# A minibinder on the strand and helices of RelE

The surface this binder covered on RelE, an addiction module toxin from Brevundimonas, ran from the edge of a strand across two neighboring helices. It mixed hydrophobic side chains, including leucines, isoleucines and a tryptophan, with charged glutamates and arginines. The binder, an 88-residue miniprotein, met it with a short strand and three of its four helices.

Target sequence: MKVVLTRLAESDLAQSGDWIARDNPRAAGRGIESALTECESLSANAERYPRIGFADLRKRPFGDYVIFYRVTDRVEIIRVLHAARDWASLLGDAQ

Starting binder: MPGEDTDVKTFHHGFRLFMANIPMFRAVFADVLARDPEDEDELDRVLLEVIKELSAEAGAGFDDDDHTAAHRAALPFARRAWRQKLAQ

Co-folded model of the target and the binder:
């Protein structure tokens, strides 16, 4: 099953790192590398994780992130947010 | 620009391309800042050319459509890094 990222999910990933101010950008990238690998794994296991009762979204907590997605004819990654954030408010802005 | 969702594997490749080439992106930032630091369209054009050239050199198995998708996927990271540099 094809897995795609929305524009919001792309922005979420890019905004989560400090890319240039530090001597070790590898540390900034490790979480994102793992999150993208987890998103790719949903090609095989997308319906394994429960719906959250809103807009047919599903929630996959993973490390310091939560992956929000839905399953249509493909897996659509809607947001990739840091687990400590108030995701309910942020998801309400998706329009 | 009208755009649909990006294939996650293509985006992942763009991310890895960005991560592997941060020193070159830093050099590009210095050149763009010396010209016109407020021209984000010029920044995007310069970054797109760098990413396209890096993708071709890496021999990543891209065809022309994959190069376009890969450079698009690298842009959000490159723009974020540039704005972080400006905030210094």
């Amino acid at each position: 099953m094809k897995v795609v990222l929305t524009r919001l999910a792309e922005s979420d990933l890019a905004q989560s790192g400090d890319w240039i101010a530090r001597d070790n950008p590898r540390a900034a990238g490790r979480g994102i590398e793992s999150a993208l690998t987890e998103c790719e794994s949903l090609s095989a296991n997308a319906e394994r994780y429960p719906r959250i009762g809103f807009a047919d979204l599903r929630k996959r907590p993973f490390g310091d992130y939560v992956i929000f997605y839905r399953v249509t004819d493909r897996v659509e990654i809607i947001r990739v947010l840091h687990a400590a954030r108030d995701w309910a408010s942020l998801l309400g802005d998706a329009q | 620009m009208p755009g649909e969702d990006t294939d996650v594997k293509t985006f992942h490749h763009g991310f890895r391309l960005f991560m592997a080439n941060i020193p070159m992106f830093r050099a590009v930032f210095a050149d763009v800042l010396a010209r016109d630091p407020e021209d984000e369209d010029e920044l995007d054009r310069v970054l797109l050319e760098v990413i396209k050239e890096l993708s071709a050199e890496a021999g990543a198995g891209f065809d022309d459509d994959d190069h376009t998708a890969a450079h698009r996927a690298a842009l959000p990271f490159a723009r974020r890094a540039w704005r972080q540099k400006l905030a210094q």

All structures and outcomes here were computed, and none was checked by experiment. Each variant was made from the best design so far and compared with it.

## The target's strand and its surroundings

The first variant paired V8Y with Q84F, and its predicted effect was strongly negative. The binder's Val8, at the start of its first helix, had made a backbone hydrogen bond with the target's Val3 and nestled against Val3, Leu5 and Glu40. Gln84, in the binder's fourth helix, had rested on the target's Asp18.

The model could not place this variant reliably. Tyrosine may have been too bulky for the valine's site, but its effect could not be separated from that of Q84F. The starting design stayed.

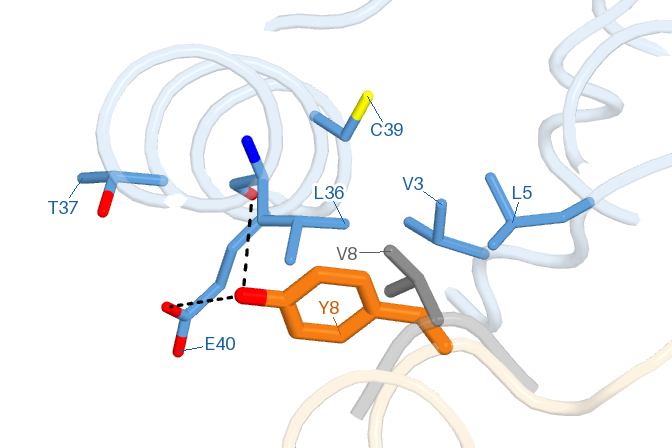
V8Y, with the old side chain in gray, the new one in orange and target residues, including Val3, Leu5 and Glu40, in blue. These views use one predicted model apiece and draw its polar contacts as dashes; only those that persist from model to model count as bonds in the text.

M1S, D5T, F11K and L54K together came out ahead in the prediction. In the binder's strand, Asp5 had formed a salt bridge with the target's Arg74 but also sat near the like-charged Glu76. Neutral Thr5 gave up both attraction and repulsion while staying against the target's Val4 and Leu5. In the first helix, Lys11 kept phenylalanine's contacts with the target's Leu5 and Leu36, lost Leu13 and formed a salt bridge with Glu10.

The binder's Ser1 only grazed the target's Arg7, and position 54 made no lasting contact before or after. Elsewhere, the binder's Glu40 gained a salt bridge to that same arginine. No single substitution could take the credit, and all four were carried forward.

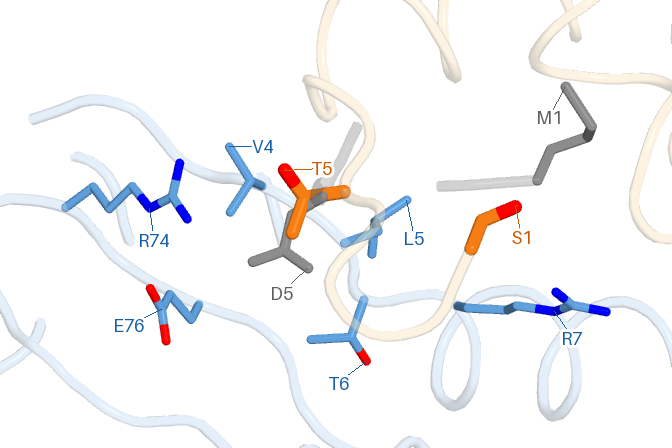
D5T and M1S beside the target's Val4, Leu5, Arg7, Arg74 and Glu76.

With E4L, F18I, F25D and F29M, the binder was far less likely to bind, by the model. Its loop residue Glu4 had shared a backbone hydrogen bond with the target's Arg7. Its Phe18 had lain against the target's Trp19, while Phe29 and, marginally, Phe25 had touched the target's Ile20. No dependable arrangement of the complex emerged. Removing three aromatic rings and putting a charge in place of one may have disturbed the binder's own core as well as the interface.

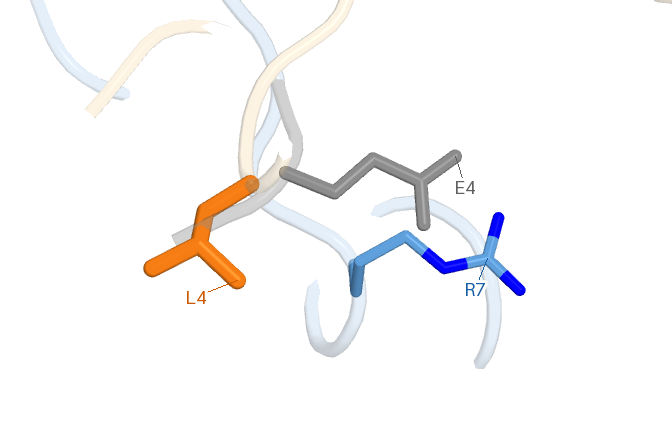
E4L next to the target's Arg7.

## The glutamate pair and the tryptophan patch

The combination of H12R and R26V was predicted to destabilize the complex. His12, in the binder's first helix, had hydrogen bonded to the target's Glu33 and Glu40. Arginine made a salt bridge with Glu40 and a hydrogen bond with Thr37 but let go of Glu33, which also lost its salbridge partner, the binder's Arg16.

In the binder's second helix, Arg26 had donated hydrogen bonds to the target's backbone at Ile20 and Arg22, something a valine side chain cannot do. Either substitution could have caused the decline, and neither was kept.

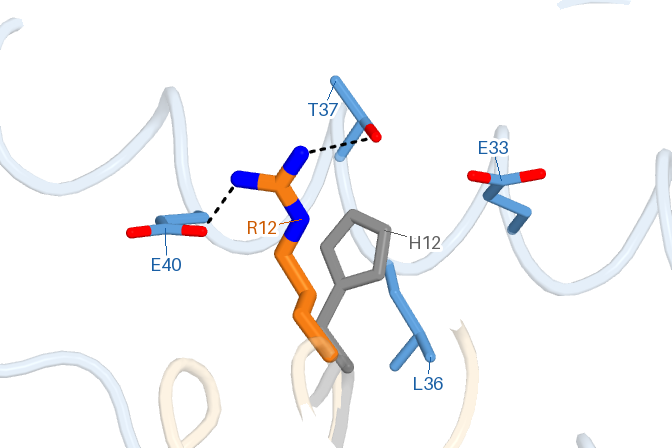
H12R among the target's Glu33, Leu36, Thr37 and Glu40.

F18M, on its own, was expected to enhance affinity. This position in the binder's first helix leaned on the target's Trp19 both before and after, so the contacts did not explain the gain. A flexible methionine may have settled against the indole ring more easily than a rigid phenylalanine. Met18 became part of the best design so far.

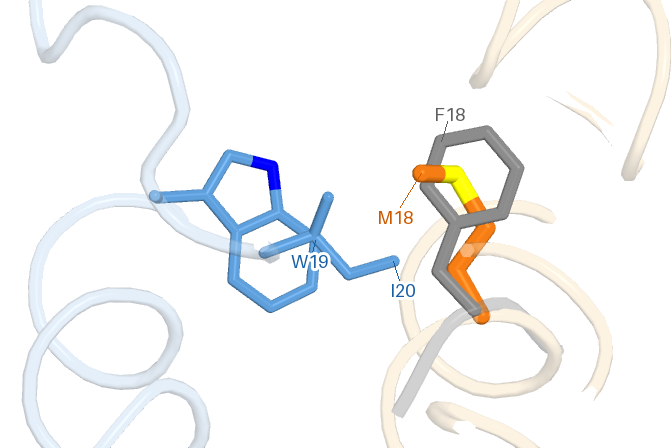
F18M beside the target's Trp19 and Ile20.

For I22K, the predicted effect was negative. Ile22, in the binder's second helix, had fitted against the target's Trp19, Ile20, Pro25 and Arg26, whereas lysine kept only Trp19. The binder's nearby Met19 also lost touch with the target's Arg26 and Arg30. A positive charge probably suited this hydrophobic, arginine-bordered patch poorly, and the isoleucine stayed.

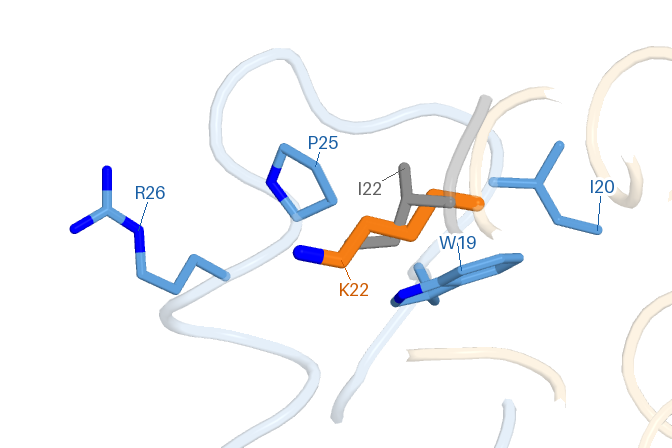
I22K with the target's Trp19, Ile20, Pro25 and Arg26.

## The binder's first and fourth helices

R80V came out about level in the prediction. The binder's Arg80, in the fourth helix, had rested on the target's Gly17, and the shorter valine only brushed Ala14 and Gly17. That contact apparently contributed little, and the substitution was not adopted.

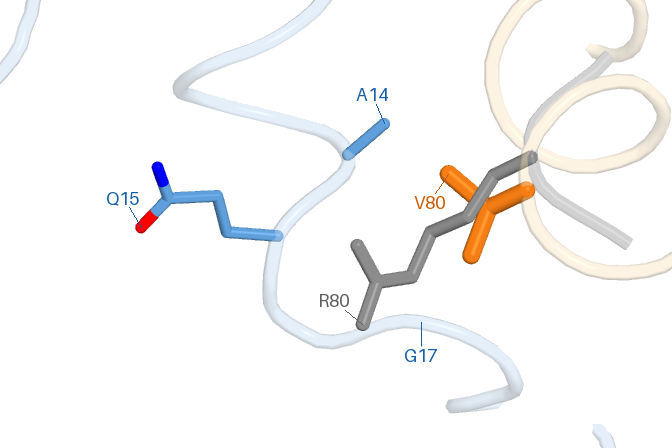
R80V near the target's Ala14, Gln15 and Gly17.

V8L left the design less likely to bind, by the model. Leucine preserved valine's backbone hydrogen bond and its contacts with the target's Val3, Leu5 and Glu40, and it reached Cys39 as well. However, the binder's Lys11 came away from the target's Leu36, and its Glu4 lost a salt bridge with the target's Arg7. In this background, the larger side chain may have nudged other residues out of position. Val8 was retained.

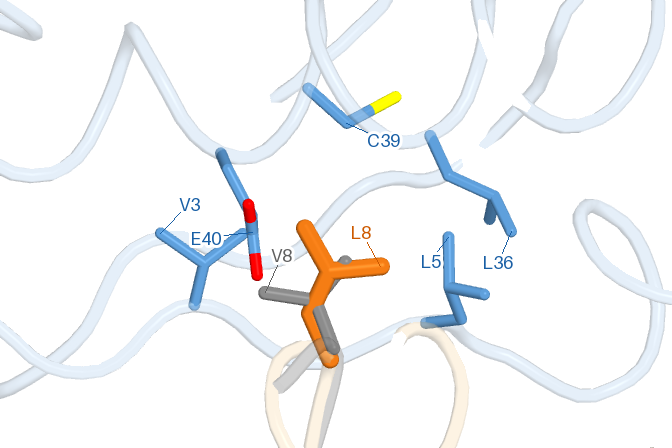
V8L among the target's Val3, Leu5, Leu36, Cys39 and Glu40.

A variant carrying M19Y and F77V was expected to reduce affinity sharply. In the binder's first helix, Met19 had touched the target's Trp19, Arg26, Gly29 and Arg30. Tyrosine exchanged Arg30 for Pro25 and added a hydrogen bond to Trp19. In the fourth helix, the binder's Phe77 had spanned the target's Ala14, Trp19 and Ile32, but valine reached only Trp19.

The binder's Phe25 and Phe29 gained contact with that tryptophan as its Phe15 lost it, and its Arg26 lost the hydrogen bond to the target's Ile20. Enlarging one side chain while shrinking another seemed to have rearranged the patch unfavorably. Both substitutions were dropped.

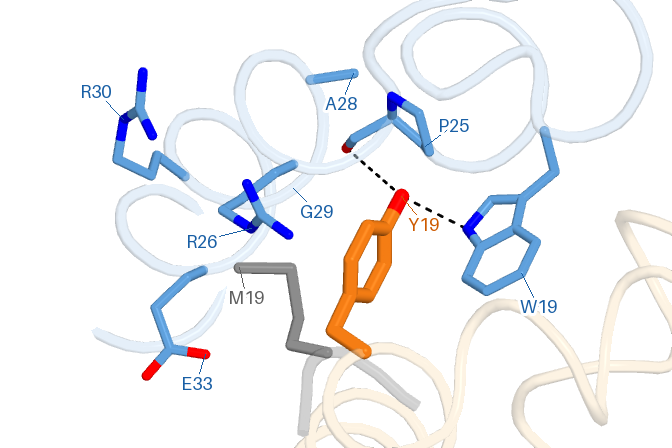
M19Y with target residues including Trp19, Pro25, Arg26, Gly29 and Arg30.

E4N with F15W came out behind in the prediction. The binder's Asn4 kept the backbone hydrogen bond to the target's Arg7 but, being uncharged, lost the salt bridge. Its Trp15, in the first helix, touched the same target residues as phenylalanine had: Trp19, Gly29, Ile32, Glu33 and Leu36. The binder's Met19 meanwhile slipped off the target's Arg30. The missing charge, the larger ring or both could have been responsible, and the variant was set aside.

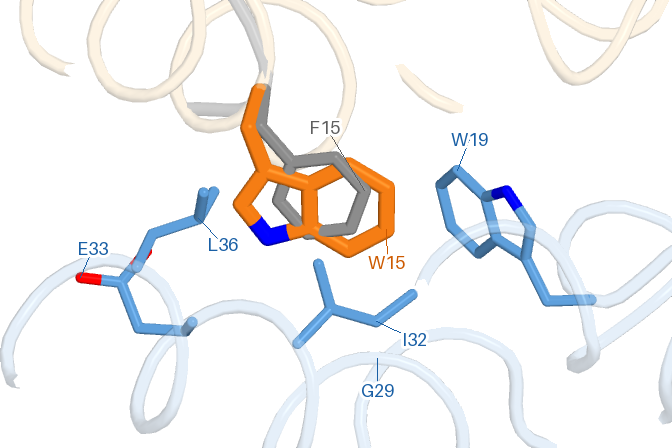
F15W against the target's Trp19, Gly29, Ile32, Glu33 and Leu36.

Together, K11F and F25H were predicted to stabilize the complex. Returning phenylalanine to binder position 11 traded the salt bridge with the target's Glu10 for packing across Leu5, Glu10, Leu13 and Leu36. The binder's His25, like the phenylalanine before it, only skimmed the target's Ile20. Elsewhere, the binder's Phe77 gained contact with the target's Leu13, and its Thr6 hydrogen bonded to the target's Arg7, which lost its salbridge to the binder's Glu40.

An aromatic ring plausibly suited this leucine-lined site, and the earlier gain with F11K may have come from the accompanying substitutions. Neither direction was tested alone, however. Phe11 and His25 were both carried forward.

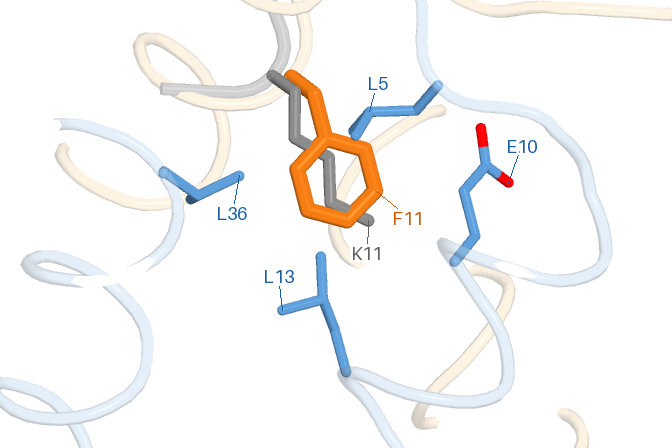
K11F among the target's Leu5, Glu10, Leu13 and Leu36.

The set T5E, H12I, F15L and R16N had a strongly negative predicted effect. The binder's Thr5 had lain along the target's Val4, Leu5 and Thr6. Its His12 had hydrogen bonded to the target's Glu33 and Glu40, its Arg16 had paired with Glu33, and its Phe15 had stretched from the target's Trp19 to Leu36.

The model found no convincing placement for the variant. Isoleucine cannot supply histidine's hydrogen bonds, asparagine has no charge and leucine covers less surface than phenylalanine, so several losses may have added up.

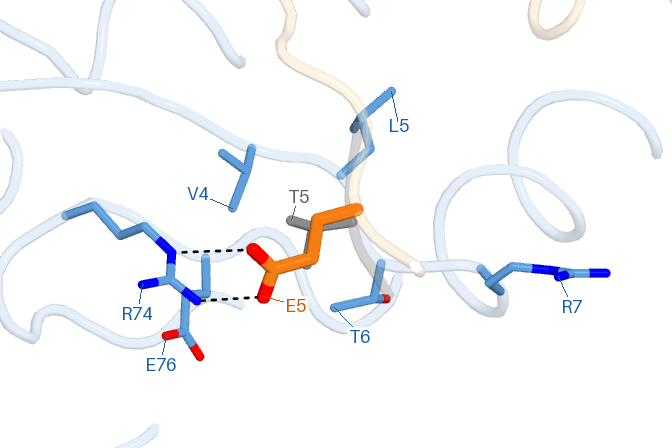
T5E near the target's Val4, Leu5, Thr6, Arg74 and Glu76.

R80F was about as likely to bind as the best design so far, by the model. In that design, the binder's Arg80 touched the target's Ala14 and hydrogen bonded to its backbone. Phenylalanine lay against Gln15 instead, and polar contacts around the target's Arg7 were reshuffled. As with valine, the result suggested a tolerant position, and arginine remained.

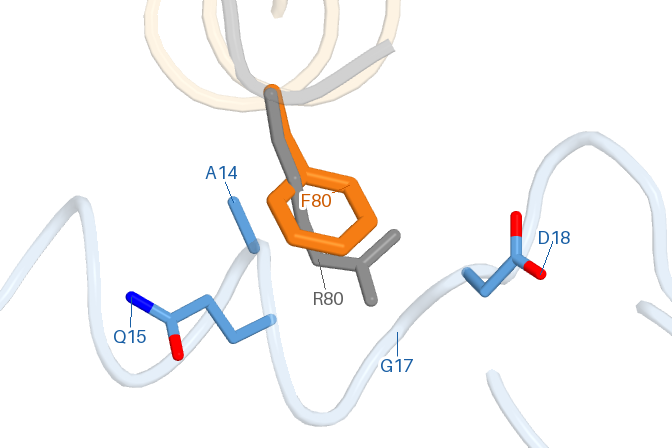
R80F beside the target's Ala14, Gln15, Gly17 and Asp18.

## The binder's first and second helices

V8L, F11S, F15I and H25F put the design far behind in the prediction. The binder's Leu8 added contacts with the target's Leu36 and Cys39, and position 25 remained at the fringe of the target's Ile20. But the binder's small Ser11 scarcely reached the site phenylalanine had filled, and its Ile15 held only the target's Ile32 and Leu36, losing Trp19, Gly29 and Glu33. Loss of the two rings was the likeliest cause, though it was not isolated. None of these substitutions was kept.

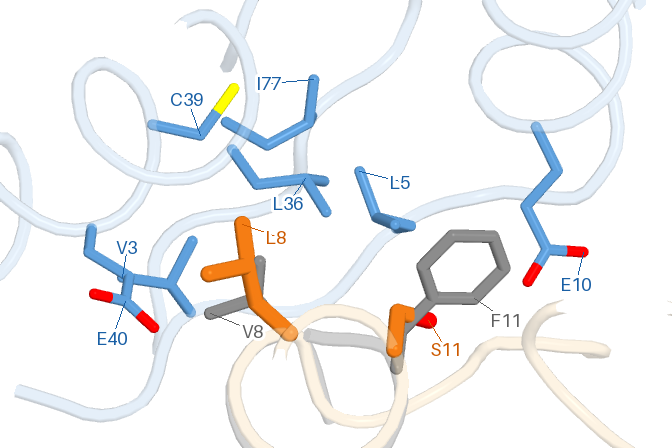
V8L and F11S with target residues including Val3, Leu5, Glu10, Leu36 and Cys39.

Combining R16Y, M19N, R26D and F29L was predicted to destabilize the complex severely. The binder's Tyr16 lost the salt bridge to the target's Glu33, and its Asn19 retained only the target's Gly29 from methionine's broad footprint. Its Asp26 lost the hydrogen bonds to the target's backbone at Ile20 and Arg22, and its Leu29 fell short of Ile20.

New contacts from the binder's Ala20 and Asn21 to the target's Pro25 and Arg26 evidently did not compensate. Packing by the binder's Phe11 and His12 also thinned, suggesting that the disturbance spread along the first helix. The best design so far was unchanged.

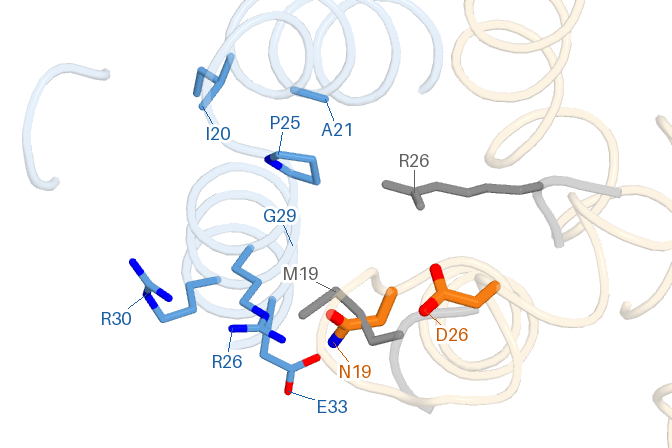
M19N and R26D near target residues including Ile20, Pro25, Arg26, Gly29 and Arg30.

V8L, now alone in the design carrying Phe11 and His25, was expected to leave affinity about the same. Leucine again kept valine's contacts and added the target's Cys39, this time with no losses elsewhere. Its earlier cost may therefore have depended on the neighboring residue at binder position 11, although position 25 differed too. Valine stayed.

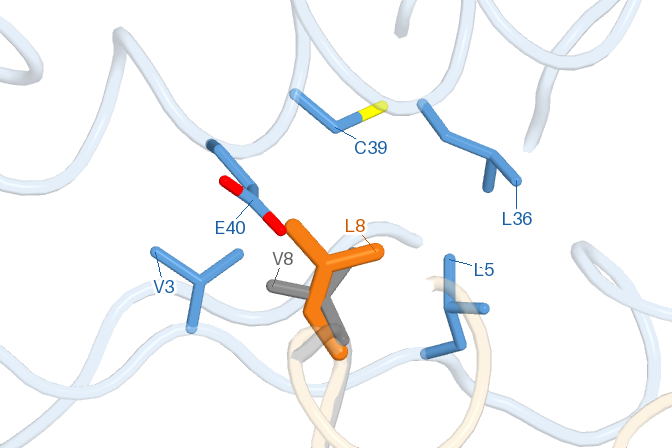
V8L with the target's Val3, Leu5, Leu36, Cys39 and Glu40.

## The whole interface

The best design overall was the one produced by K11F and F25H, and it came out far ahead of the start in the prediction, with a confidently modelled interface. It differed from the start by M1S, D5T, F18M, F25H and L54K, since position 11 had returned to phenylalanine.

Final binder: SPGETTDVKTFHHGFRLMMANIPMHRAVFADVLARDPEDEDELDRVLLEVIKEKSAEAGAGFDDDDHTAAHRAALPFARRAWRQKLAQ

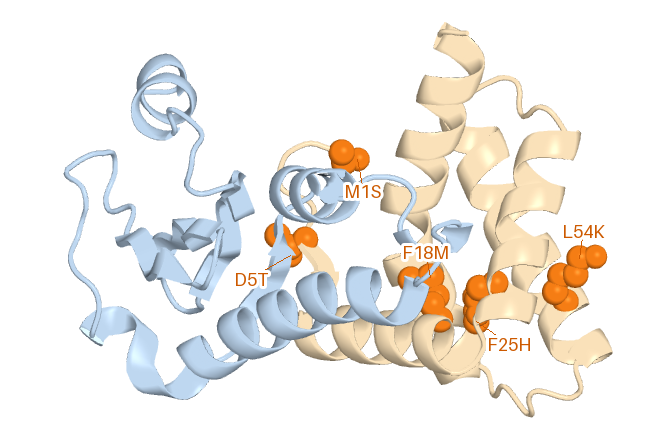
The whole final complex, with the target in pale blue, the binder in pale orange and side chains that differ from the start as orange spheres.

The predictions favored a binder with a hydrophobic center: Phe11 among the target's leucines, Phe15 and Phe77 against its Trp19 and Ile32, and Met18, Met19, Ile22 and Phe29 around its Trp19 and Ile20. Single substitutions supported methionine over phenylalanine at binder position 18 and isoleucine over lysine at 22. The other preferences were inferred from combined changes.

Around that center, the predictions favored well-matched polar groups. The binder's His12 and Arg16 served the target's Glu33 and Glu40 patch, its Arg26 donated hydrogen bonds to the target's backbone, and its Glu4 paired with the target's Arg7. Along the target's strand, the binder's Thr6 and Val8 supplied backbone hydrogen bonds, with a neutral threonine at position 5.

By the model, the changes to avoid were shrinking the central aromatic side chains, placing lysine at binder position 22 and removing the polar anchors. Extra bulk at position 8 brought no predicted benefit, while position 80 accepted arginine, valine or phenylalanine about equally.